Biochemist: The target is a DUF6883 domain-containing protein from Opitutae, with this sequence: MELPSKENCYVDERKVTDYLLNTSQMPAAAKARFFISCGFTLDEWPELARALKAHGQTQCVVGTTESAYGAKYEIEGPLKCPDSRSPVVRSVWQIDKDELAPRLITAYPVLK

The starting minibinder is: GFDFERFREETLRARFEGNIREYVRLLIERVRYLRERGASREELEIAASSFFDYKYDPDYKRVPEEEFEEGLRELEEAVQ

Structural biologist: All structures and outcomes here are computed predictions, with no experiment to confirm them.

Biochemist: What happens when the binder gets Y to M at position 56 and L to M at position 72?

Structural biologist: Predicted binding is about the same, so the starting design stays. In the binder's loop, Y56 rests against target D18 and Y19 and makes a backbone hydrogen bond to K15, while methionine finds no lasting partner. In helix 4, M72 meets target P27 just as leucine does.

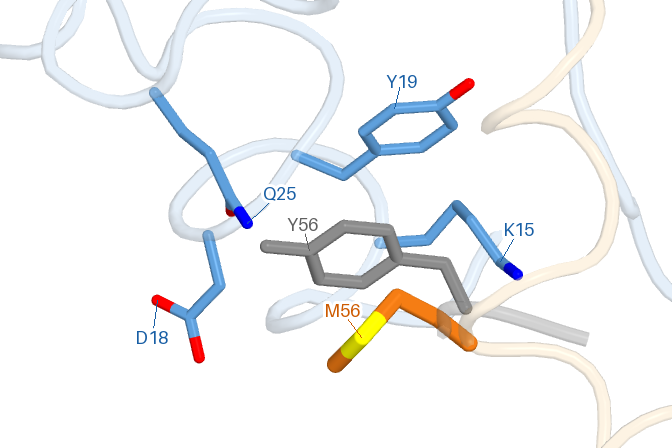
Y to M at position 56, with the old side chain gray, the new one orange, and target K15, D18, Y19 and Q25 blue. Only one of the repeated predictions is pictured each time, with dashes for its possible hydrogen bonds; only those that persist from model to model count as bonds in the text.

Biochemist: And L to G at position 12 with S to V at position 49?

Structural biologist: Predicted binding is weaker. Originally, L12 in helix 1 touches target T65 and K72, and S49 in helix 3 touches target P27 and K31. The variant cannot be placed reliably on the target, so its contacts offer no explanation.

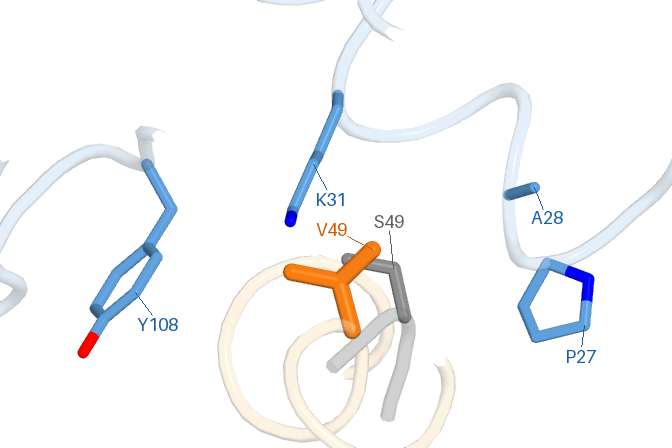
S to V at position 49, near target P27, A28, K31 and Y108.

Biochemist: How about Y to K at position 56 and D to E at position 57?

Structural biologist: The pair is predicted to diminish binding. It alters neighboring loop residues: Y56, which lies against target D18 and Y19, and D57, which forms a salt bridge with target K72 and touches I105. Where the new side chains would sit is uncertain.

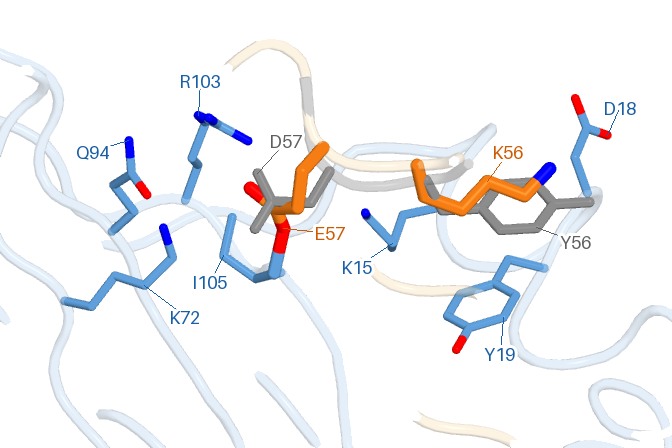
Y to K at position 56 and D to E at position 57, near target D18, Y19, K72 and I105.

Biochemist: What about R to S at position 8, R to H at position 30 and D to S at position 59?

Structural biologist: Predicted binding is far stronger, and this becomes the best design so far. The binder gives up R8's salt bridge to target E74 and, in helix 2, R30's hydrogen bond to the backbone of target L111. In the loop, D59 pairs with target K72 and R103 but lies near the negatively charged D96, whereas serine hydrogen-bonds to both D96 and R103.

The binder also shifts, bringing its F4 against target Y108 and its E5 to target K31 and T106. Relief of charge repulsion may help, but no single mutation can take the credit.

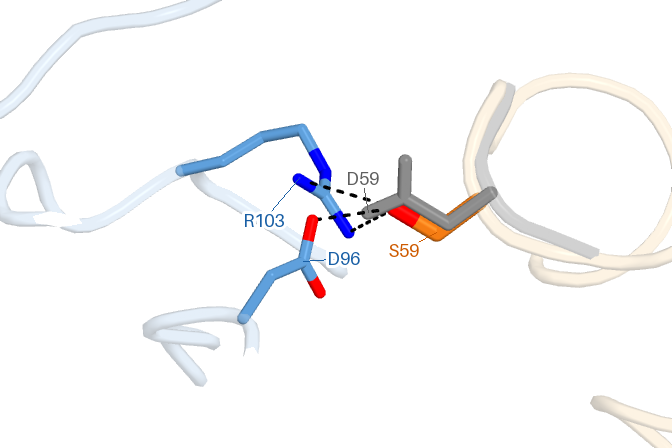
D to S at position 59, near target D96 and R103, with the old binder overlaid on the new pose.

Biochemist: From there, what do I to W at position 46 and Y to S at position 56 do?

Structural biologist: The modelled interface deteriorates. I46 in helix 3 nestles against target K31, Y108 and P109; tryptophan loses Y108 and adds A30 and L111. S56 touches target R14 in place of K15, D18 and Y19. Binder S49 and D53 also lose packing, so the bulky ring may be displacing helix 3.

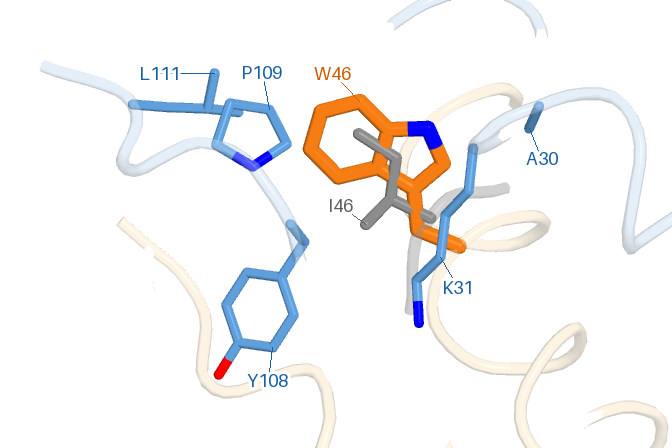
I to W at position 46, near target A30, K31, Y108, P109 and L111.

Biochemist: And V to A at position 24, S to G at position 59 and E to R at position 76?

Structural biologist: Predicted affinity is essentially unchanged, and the mutations are not kept. Position 24 has no steady partner either way. Glycine loses serine's hydrogen bonds to target D96 and R103, while position 76 in helix 4 trades packing against target M26 for a hydrogen bond to its backbone. Serine's bonds may be dispensable, or their loss offset.

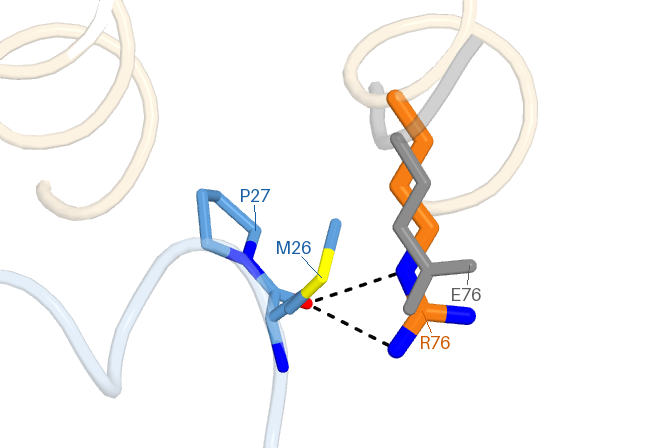
E to R at position 76, near target M26 and P27.

Biochemist: What comes of F to Y at position 4 and F to A at position 16?

Structural biologist: Together they are predicted to boost binding, giving a new best design so far. Both sit in helix 1. Position 4 lets go of target Y108, while the small A16 still reaches target Y69. Binder E5 loses contacts, and binder S8 gains hydrogen bonds to target T65 and K72. The helix may settle more favorably, though either mutation could be responsible.

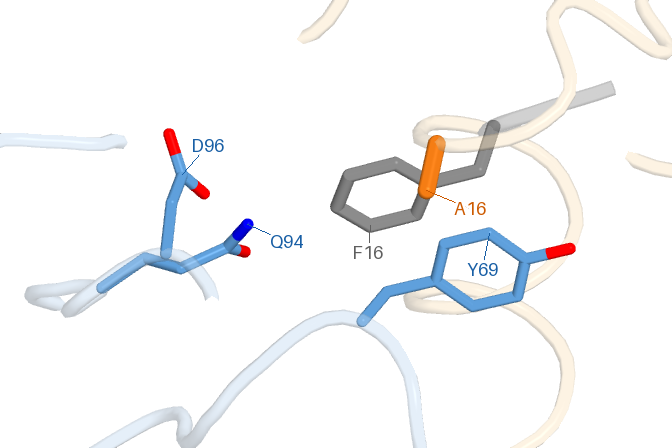
F to A at position 16, near target Y69, Q94 and D96.

Biochemist: On that design, what about F to Y at position 52 and Y to F at position 60?

Structural biologist: Predicted affinity is lower. In helix 3, Y52 keeps phenylalanine's contacts with target Y19, Q25, P27 and A28 and adds a hydrogen bond to the M26 backbone. In the loop, F60 lacks tyrosine's hydroxyl and loses the hydrogen bond to target Q94, which may be the costlier change.

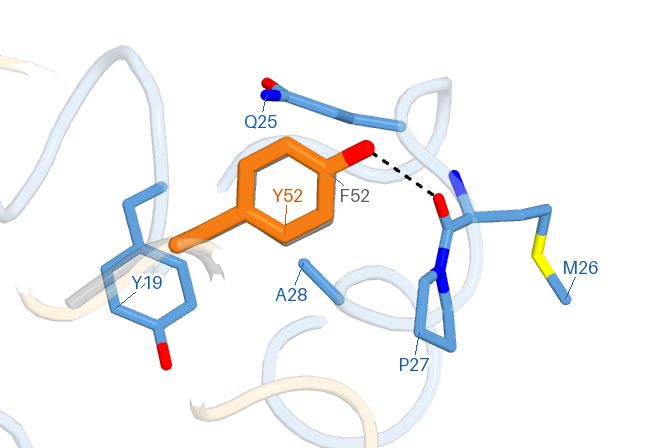
F to Y at position 52, near target Y19, Q25, M26, P27 and A28.

Biochemist: How does A to Y at position 16 with D to N at position 57 fare?

Structural biologist: Predicted binding is much weaker. Y16 keeps target Y69 and adds hydrogen bonds to Q94 and D96. However, binder D57 now forms salt bridges with target K15 and R103, and neutral asparagine manages only a hydrogen bond to R103. Binder S8 also loses its hydrogen bonds. Both the missing charge and the added bulk are plausible causes.

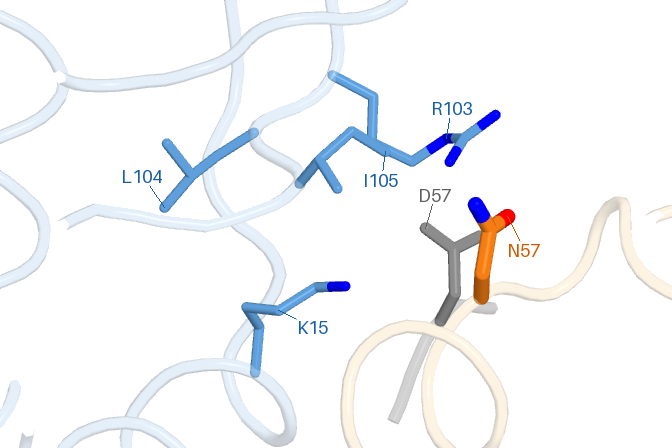
D to N at position 57, near target K15, R103, L104 and I105.

Biochemist: And E to L at position 45, S to L at position 50 and F to Y at position 52?

Structural biologist: These helix 3 mutations lower predicted affinity. Position 45 exchanges a salt bridge with target R33 for packing against M26, P27 and A30. S50 only grazes the target, whereas leucine reaches its T106 and Y108. Y52 again bonds to the backbone of target M26. The added packing may not repay the lost charge pair.

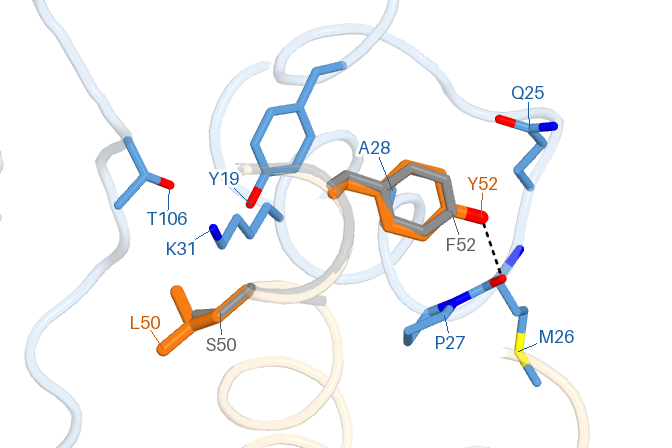
F to Y at position 52 and S to L at position 50, near target Y19, M26, P27 and T106.

Biochemist: What if S to L at position 50 comes with Y to F at position 60 and E to M at position 76?

Structural biologist: The modelled interface deteriorates sharply. L50 and M76 meet target Y108 and P27 respectively, where their predecessors hardly engage. But F60 loses target Q94, and binder S8 loses its hydrogen bond to target K72. Hydrophobic contact here seems a poor substitute for those polar links.

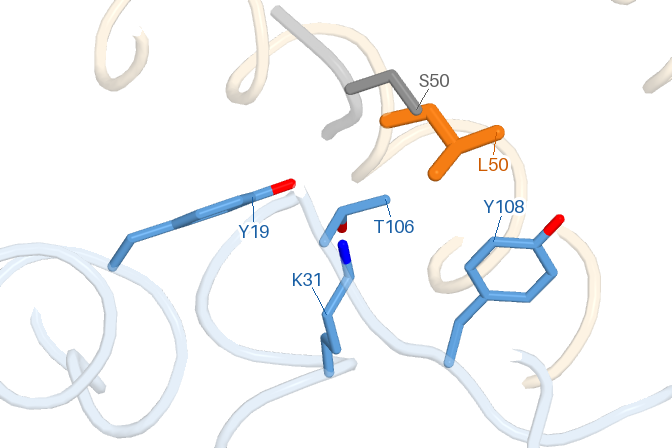
S to L at position 50, near target Y19, K31, T106 and Y108.

Biochemist: What about L to N at position 12 and Y to L at position 60?

Structural biologist: Predicted affinity is far lower. L12 rests on target T65, while the polar asparagine only brushes T65 and K72. Leucine at position 60 cannot supply the hydrogen bond to target Q94. Binder S8 and R13 lose contacts too, suggesting that helix 1 loosens.

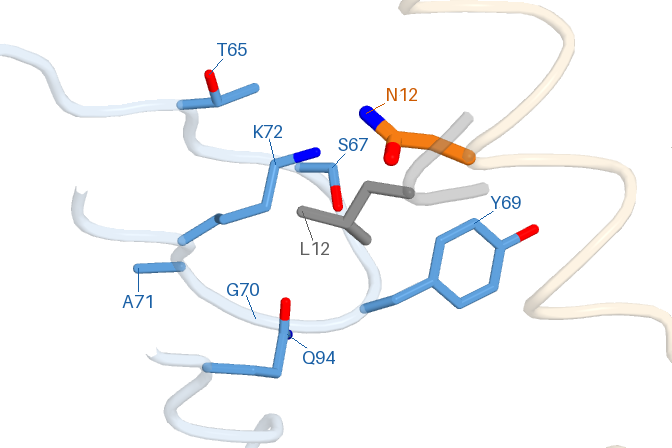
L to N at position 12, near target T65, S67, Y69 and K72.

Biochemist: And F to Y at position 52 with E to M at position 76?

Structural biologist: Predicted binding holds about level, so neither is carried forward. Y52 gains its bond to the backbone of target M26 but leaves P27, and M76 lies against both. Binder Y60 loses its bond to target Q94 here too, while binder R15 gains one, which may compensate.

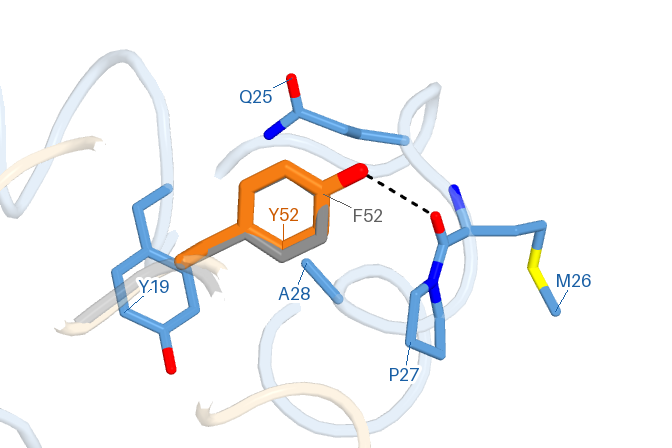
F to Y at position 52, beside target Y19, Q25, M26, P27 and A28.

Biochemist: How about combining S to L at position 50, F to Y at position 52 and Y to F at position 60?

Structural biologist: That variant is predicted to diminish binding greatly. L50 reaches target T106 and Y52 bonds to the backbone of target M26, but F60 loses target Q94. The same mutations at positions 52 and 60 cost less without L50, so leucine probably suits this spot poorly despite its added contact.

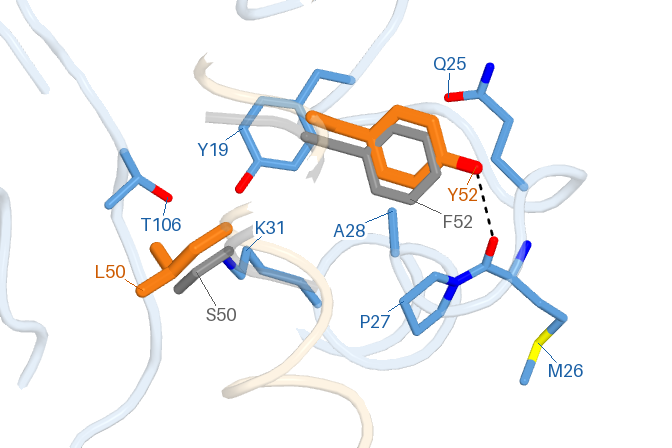
F to Y at position 52 and S to L at position 50, beside target Y19, M26, K31 and T106.

Biochemist: What do E to D at position 9, E to R at position 17 and R to E at position 62 do?

Structural biologist: The modelled interface is about as good as before, and the best design so far stays. Position 9 skims target T65 and E66 either way, and loop position 62 has no lasting partner. In helix 1, R17 touches and hydrogen-bonds to target Y69 as glutamate does, so charge seems unimportant there.

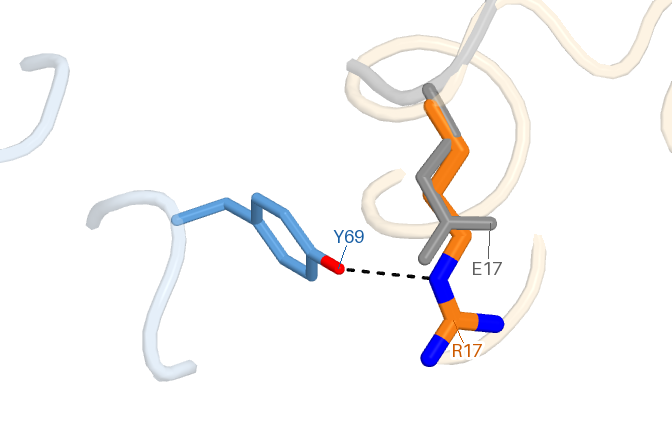
E to R at position 17, near target Y69.

Biochemist: And E to N at position 9 with L to Y at position 12?

Structural biologist: Weaker binding is predicted. Position 9 stays marginal. Y12 keeps target T65, extends to G70, A71, K72 and Q94, and hydrogen-bonds to the backbone of G70 and A71. Yet binder S8, R13 and D57 lose packing, so accommodating the ring may disturb other contacts.

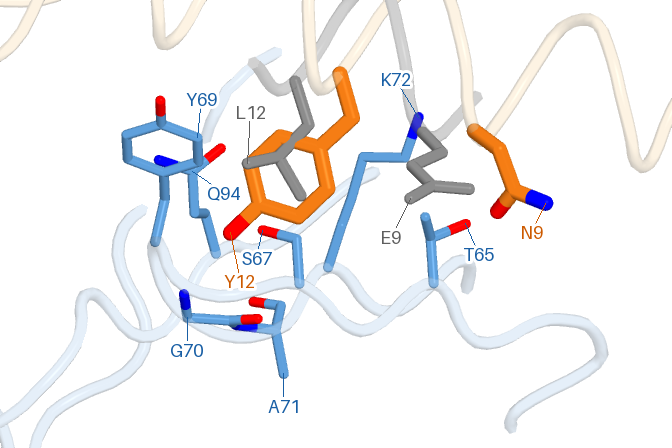
L to Y at position 12 and E to N at position 9, near target T65, G70, A71 and K72.

Biochemist: What about T to N at position 11 and E to V at position 45?

Structural biologist: Predicted binding is far weaker. Position 11 in helix 1 loses only a glancing contact with target K72. V45 touches target P27 and A30 but cannot form glutamate's salt bridge with R33. This echoes the leucine variant and suggests that the charge matters, though neither variant isolates it.

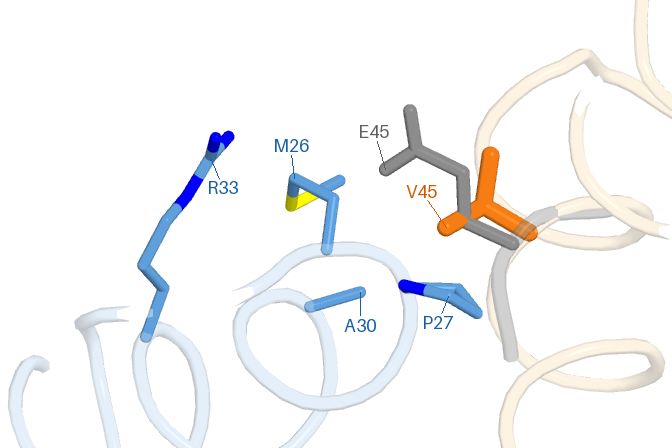
E to V at position 45, near target M26, P27, A30 and R33.

Biochemist: Which design is best overall?

Structural biologist: The one carrying F to Y at position 4, R to S at position 8, F to A at position 16, R to H at position 30 and D to S at position 59. Its predicted binding is far stronger than the starting design's, and its interface is modelled with confidence.

Its sequence is: GFDYERFSEETLRARAEGNIREYVRLLIEHVRYLRERGASREELEIAASSFFDYKYDPSYKRVPEEEFEEGLRELEEAVQ

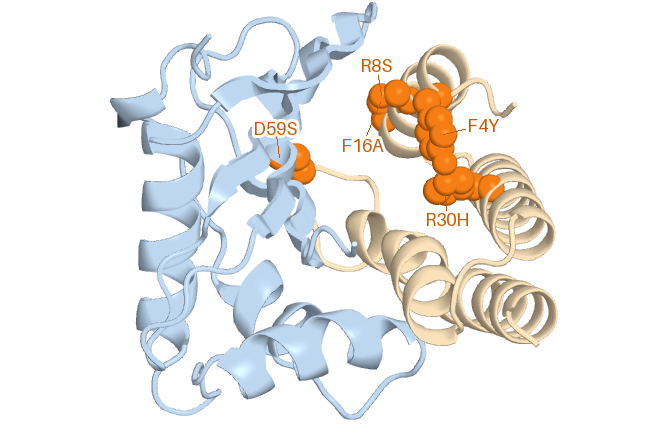
The final complex, with the target pale blue, the binder pale orange and side chains that differ from the start as orange spheres.

Biochemist: So what does this target want from a binder?

Structural biologist: The predictions favor a helix 3 with a medium hydrophobic residue at position 46 against target K31, Y108 and P109, and an aromatic ring at 52 against target Y19 and P27. Small serines sit at 49 and 50, and binder D53, never varied, links target Y19, K31 and T106. They also favor acidic residues at 45, facing target R33, and at 57, facing target K15 and R103, along with a neutral residue at 59 near target D96 and tyrosine at 60 for target Q94. On helix 1, they favor serine at 8 and leucine at 12 beside target T65, and alanine at 16 against target Y69.

They argue against removing those acids, replacing Y60, or adding bulk at binder positions 12, 16, 46 and 50, even when it brings new contacts. Since every variant combines mutations, each of these preferences remains an inference.